The target is an ABM domain-containing protein from Methanosarcinaceae.

Target sequence: MTIRVVAKNQVKPEKVQEFMGLCKNLVEETLKEEGCIEYGVYQELENPEALTMLEEWKDESSLDEHLKSNHFREIFPLLSECLEKETEISICRKKL

Starting antibody Fv, with heavy (HC) and light (LC) chains each numbered sequentially: VH: QVQLVQSGAEVKKPGASVKVSCKASGYLILYYAIHWVRQAPGQGLEYMGWIVLKDGLTNYAQKFQGRVTMTRDTSISTVYMEVRRLRSDDTAVYYCATGLSEIHVWGQGTLVTVSS VL: DIVMTQSPSSLSASVGDRVTITCRASQNVIDFLHWYQHEPGKAPKLLIYAASNLQGGVTSRFSGSGSGTDFTLTISTLQPEDFATYYCLQDWDDPYTFGGGTKVDIK

All structures and binding outcomes here are computed predictions, not measurements.

## Mutant 1

In the HC Y27I + HC E102P + LC F32P + LC A50P variant, the bond with the target is predicted to be far weaker than in the starting design. Originally, HC Y27 in CDR-H1 rests on target L67 and F72, and LC F32 in CDR-L1 covers target M1, R93 and K95. LC A50 packs on M1, which HC E102 only grazes. The mutant has no reliable pose. Lost aromatic surface and proline's backbone constraints are both plausible causes.

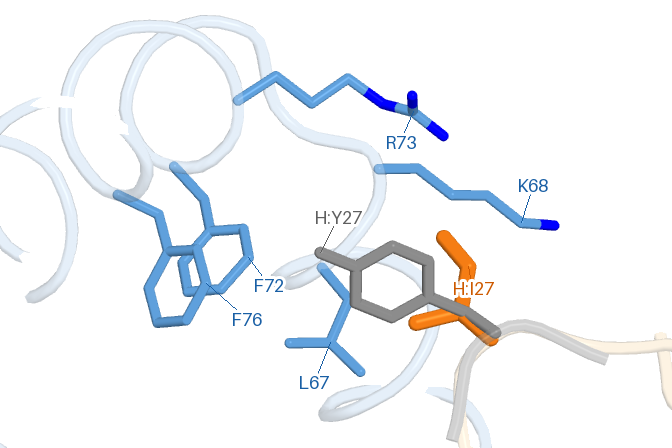
HC Y27I near target L67, F72 and F76, with the old side chain gray, the new one orange and target residues blue. Each close-up shows one of several predicted models, with close polar atoms joined by dashes; only those that persist from model to model count as bonds in the text.

## Mutant 2

Predicted binding verdict, HC G99I + LC F32V: greatly worsened. The mutant cannot be placed with confidence. Isoleucine may crowd CDR-H3 where glycine skims target E60, and valine probably covers less of target M1, R93 and K95 than the ring does.

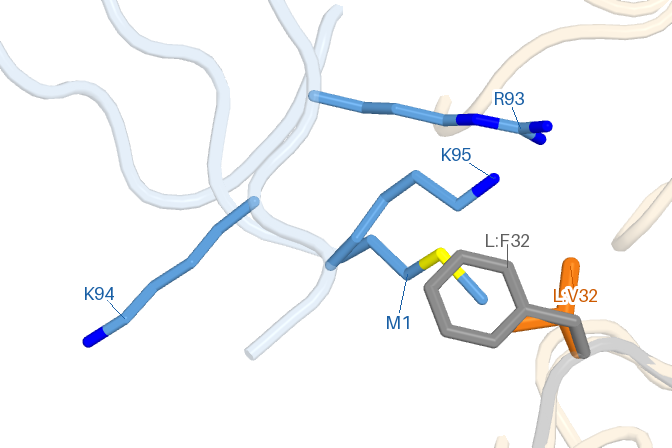
LC F32V laid onto the earlier design's pose, beside target M1, R93, K94 and K95.

## Mutant 3

For binding to the target, HC Y27F + HC S101N + LC Y49V + LC Y96S is predicted to be beneficial. HC F27 keeps target L67 and F72 without needing a hydroxyl. In CDR-H3, S101 simply packs on target R93, whereas N101 adds M1 packing and hydrogen bonds to R93 and the T2 backbone. LC framework position 49 still brushes target M1, and LC 96 loses a faint R93 contact. The new amide is the likeliest contributor, though it is not isolated. This mutant becomes the working design.

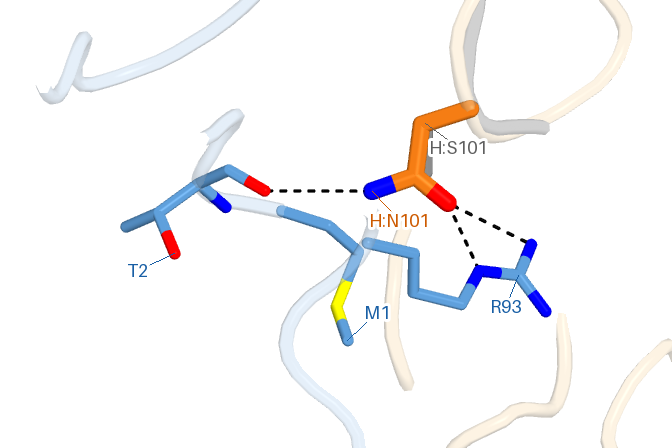
HC S101N beside target M1, T2 and R93.

## Mutant 4

In the HC F27Y + HC Y31R + HC L100I + LC A50S variant, modelled binding is far weaker than in the working design. Before the edits, HC Y31 in CDR-H1 lies on target strand residues I89 and I91, while HC L100 in CDR-H3 packs against target I3, E60 and I91. No dependable pose remains. Added charge and altered branching could disturb this largely hydrophobic patch, as could the hydroxyls added at HC 27 and LC 50.

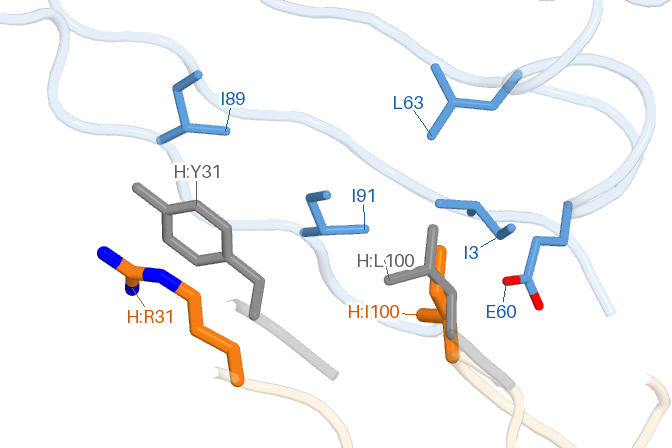
HC L100I and HC Y31R near target I3, E60, L63, I89 and I91.

## Mutant 5

Predicted binding verdict, HC E102A: improved. The CDR-H3 glutamate only grazes target M1 and R93, and alanine makes no stable contact. The changes occur elsewhere. HC L28 gains target I91, and HC N101 trades its hydrogen bonds to target R93 and the T2 backbone for one to the M1 backbone, plus packing on I3. HC Y32 stops packing on target E60. Removing a long, charged side chain may let the loop settle better. The edit joins the working design.

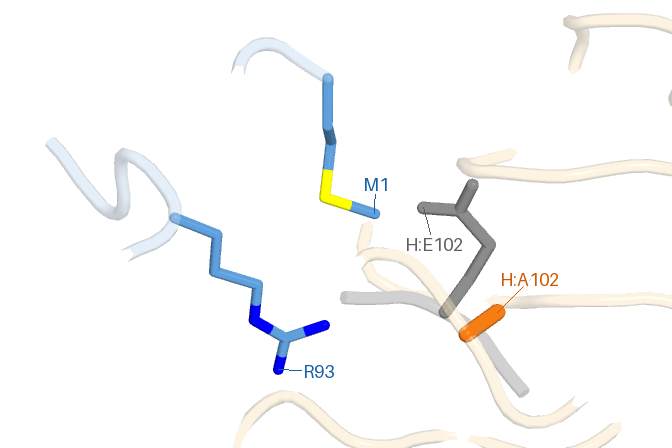
HC E102A beside target M1 and R93.

## Mutant 6

For binding to the target, HC L57K + LC I30V is predicted to be neutral. HC 57 in CDR-H2 has no lasting contact with either side chain, and shortening LC 30 in CDR-L1 removes a faint touch on target L96. A salt bridge appears between HC K54 and target E86 without evident benefit. Neither edit is kept.

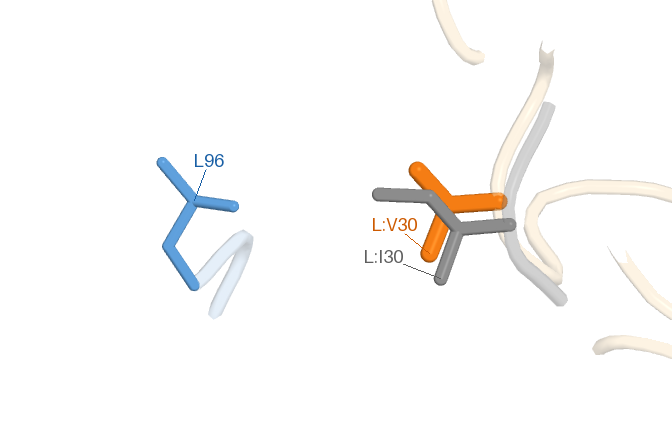
LC I30V beside target L96.

## Mutant 7

In the HC Y32R + LC F32H variant, the predicted bond is far weaker than in the working design. HC R32 turns a marginal contact with target E60 into a salt bridge. LC H32 keeps target K95 and hydrogen-bonds to its backbone, but gives up M1 and R93. LC D91 gains packing on target R93, while HC N101 loses a hydrogen bond to the target E60 backbone. The new polar contacts apparently cannot repay these losses.

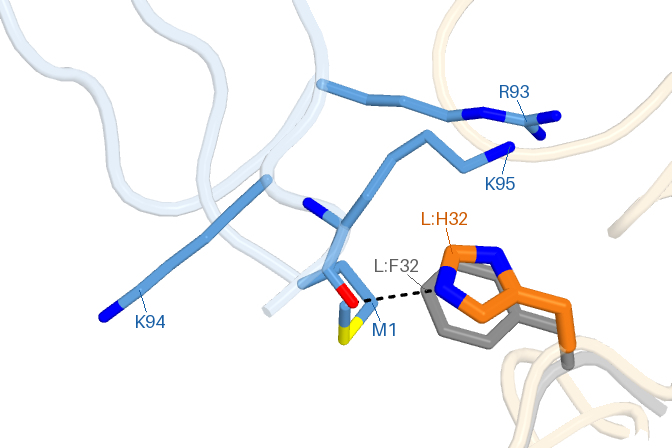
LC F32H beside target M1, R93, K94 and K95.

## Mutant 8

Predicted binding verdict, LC I30V alone: steady. The glancing contact with target L96 disappears again, suggesting that it contributes little. The working design is unchanged.

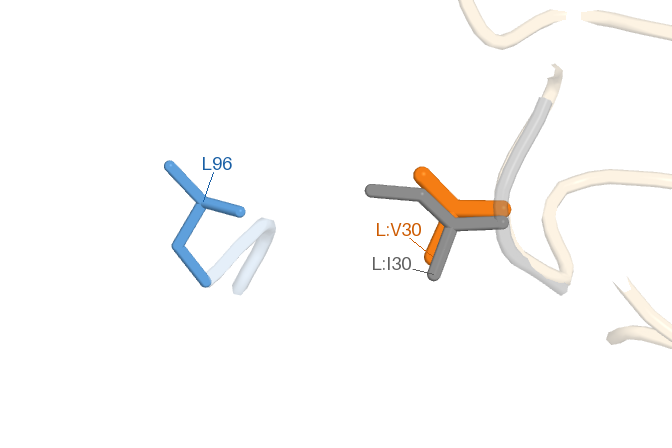
LC I30V next to target L96.

## Mutant 9

For binding to the target, HC Y31F + HC G99D + HC L100F + LC D91N is predicted to be strongly detrimental. No trustworthy pose emerges. HC D99 could bring negative charge close to target E60, and LC N91 in CDR-L3 lacks the charge for the salt bridge with target R93. The edits at HC 31 and 100 also alter the side chains packed on target I91, so the cause is unresolved.

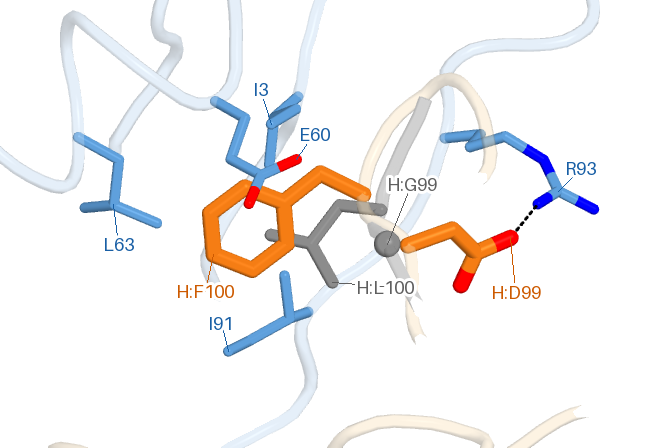
HC L100F and HC G99D near target I3, E60, L63, I91 and R93.

## Mutant 10

In the HC Y31R variant, computed binding is far weaker than in the working design. Tyrosine covers target I89 and I91, but arginine retains only I91. A flexible, charged side chain seems a poor replacement for a ring on this hydrophobic strand. This edit alone could account for the result of mutant 4.

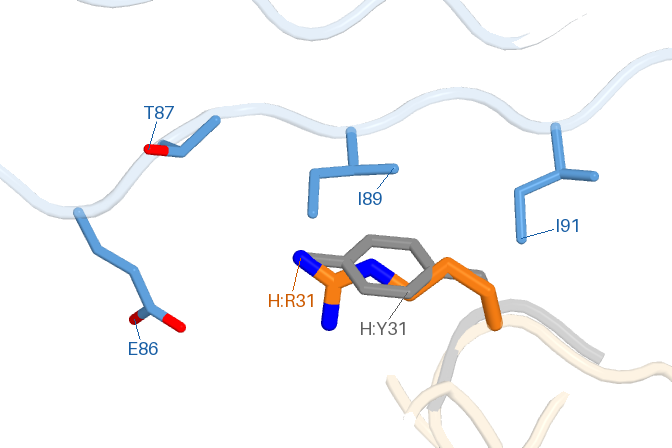
HC Y31R beside target E86, T87, I89 and I91.

## Mutant 11

Predicted binding verdict, HC F27I + HC L28I + HC Y31Q + LC H34V: greatly worsened. In the working design, HC F27 reaches target L67, F72 and F76, HC L28 spans target L67 and I91, and LC H34 merely brushes target M1 and R93. The mutant's placement is uncertain. Removing the rings at HC 27 and 31 probably erodes CDR-H1's hydrophobic footprint.

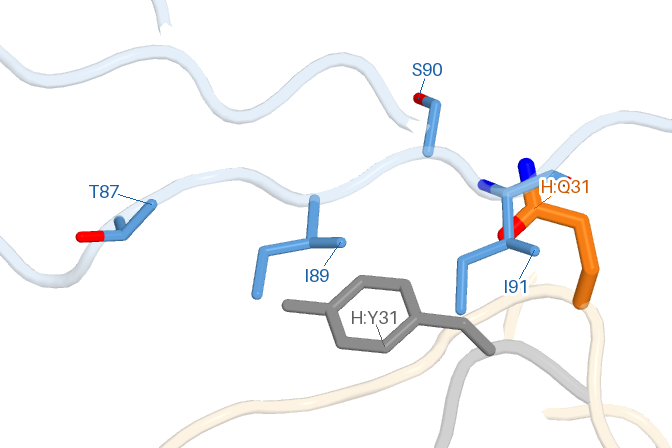
HC Y31Q beside target T87, I89, S90 and I91.

## Mutant 12

For binding to the target, HC L100G is predicted to be strongly detrimental. Glycine keeps the backbone hydrogen bond to target E60 but loses all packing on I3, E60 and I91. HC N101 also loses its bond to the E60 backbone. HC L28 picks up target L63, and HC Y32 picks up E60 and I91, yet these neighbors apparently cannot replace the leucine side chain.

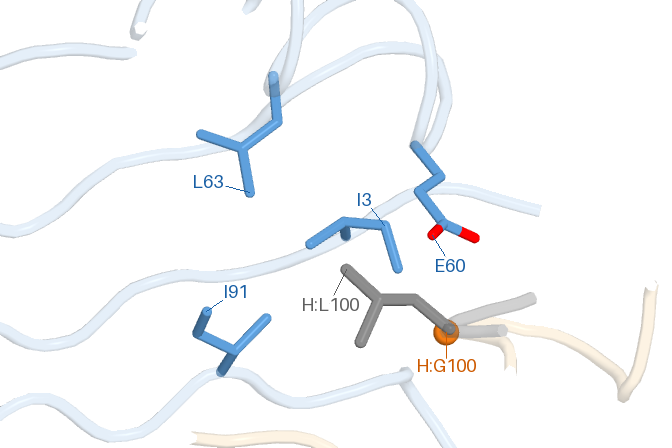
HC L100G among target I3, E60, L63 and I91.

## Mutant 13

In the HC F27Y + HC N101S variant, the predicted bond is weaker than in the working design. HC Y27 keeps target L67 and F72 but misses F76. HC S101 retains its backbone hydrogen bond to target R93, but loses I3 packing and the bonds to the M1 and E60 backbones, probably because serine is too short. These reversions support the two heavy-chain edits of mutant 3 as a pair.

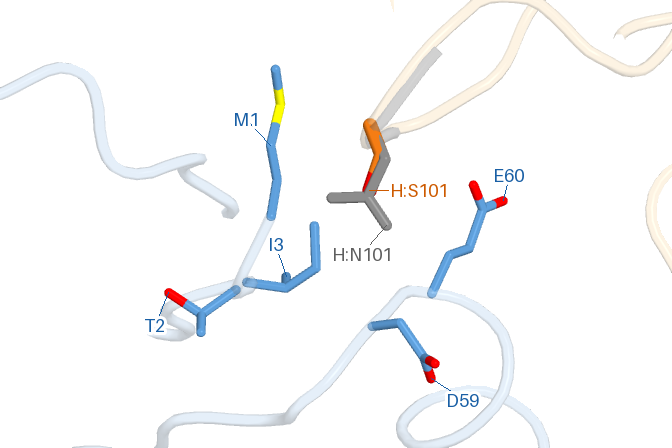
HC N101S near target M1, T2, I3, D59 and E60.

## Mutant 14

Predicted binding verdict, HC Y32D + LC D91T: greatly worsened. The model finds no convincing pose. HC D32 may repel target E60, which the tyrosine touches lightly, while LC T91 cannot preserve the salt bridge with target R93. Either could be responsible.

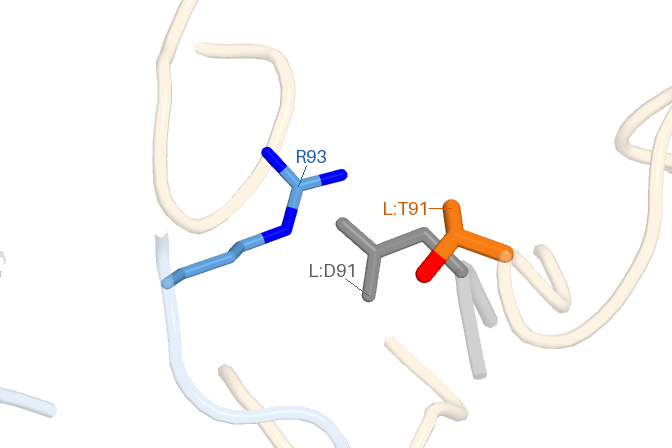
LC D91T beside target R93.

## Mutant 15

For binding to the target, HC F27Y + HC L100F + HC N101D + LC V49Y is predicted to be strongly detrimental. HC Y27 now packs only on target L67. HC F100 keeps leucine's contacts, and LC Y49 adds a faint touch on target M1. HC D101 packs on M1 but loses the bond to its backbone and the packing on I3, and puts its charge near target E60. Repulsion there is a plausible contributor.

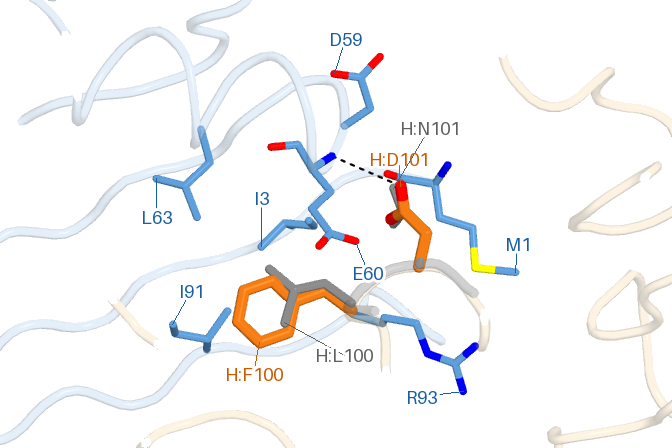
HC L100F and HC N101D near target M1, I3, D59, E60, L63, I91 and R93.

## Mutant 16

In the LC I30V + LC V49Y variant, the modelled bond is stronger than in the working design. LC V30 drops the faint target L96 contact, while LC Y49 brushes target D59 where valine makes no stable contact. Since LC I30V alone is neutral, the restored tyrosine or the combination probably matters, though such light contacts do not explain the gain. Both edits are kept.

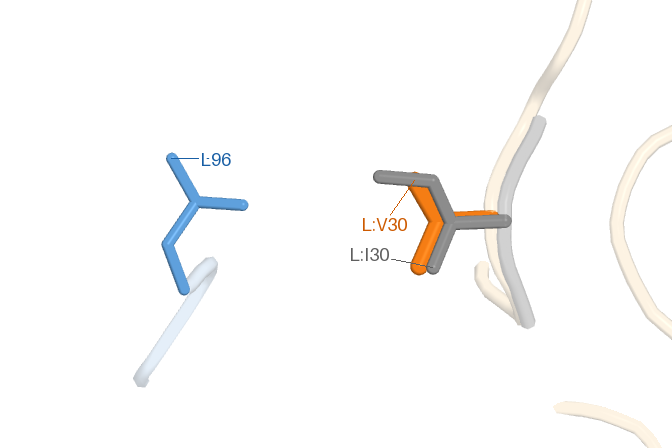
LC I30V near target L96.

## The resulting design

Mutant 16 is the best overall, with a confidently modelled interface and far better predicted binding than the start. Its net edits are HC Y27F + HC S101N + HC E102A + LC I30V + LC Y96S.

Final sequence: VH: QVQLVQSGAEVKKPGASVKVSCKASGFLILYYAIHWVRQAPGQGLEYMGWIVLKDGLTNYAQKFQGRVTMTRDTSISTVYMEVRRLRSDDTAVYYCATGLNAIHVWGQGTLVTVSS VL: DIVMTQSPSSLSASVGDRVTITCRASQNVVDFLHWYQHEPGKAPKLLIYAASNLQGGVTSRFSGSGSGTDFTLTISTLQPEDFATYYCLQDWDDPSTFGGGTKVDIK

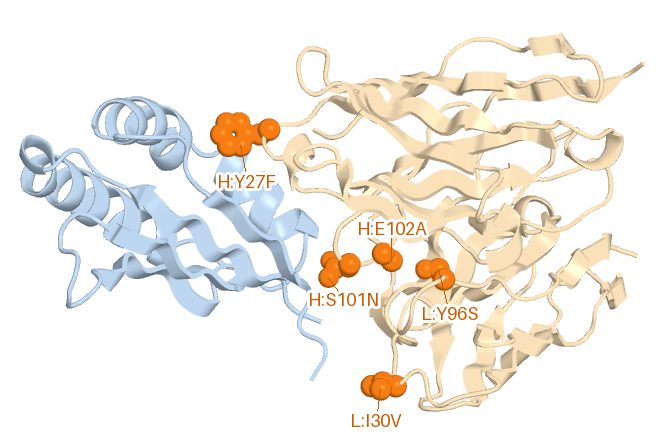
The whole final complex, with the target pale blue, the binder pale orange and side chains that differ from the start as orange spheres.

## What the predictions favor

The predictions favor hydrophobic coverage of the target's helices and strands: phenylalanine at HC 27 against L67, F72 and F76, leucine at HC 28 between L67 and I91, tyrosine at HC 31 over I89 and I91, and leucine at HC 100 against I3, E60 and I91. Single edits give the clearest support at HC 31 and 100.

Near target E60, they favor a neutral amide at HC 101 that bonds to the M1 and E60 backbones, with alanine rather than glutamate at HC 102. HC H104 also hydrogen-bonds to E60 in the final model.

At the target's chain ends, the favored arrangement keeps LC F32 over M1, R93 and K95, LC A50 on M1, an acidic LC D91 paired with R93, and LC W92 on K95 and L96, though none is tested alone.

The predictions argue against arginine at HC 31 and glycine at HC 100. More tentatively, since the evidence comes from combined edits, they discourage acids near target E60, removing the charge opposite R93, and trading aromatic packing for new polar contacts.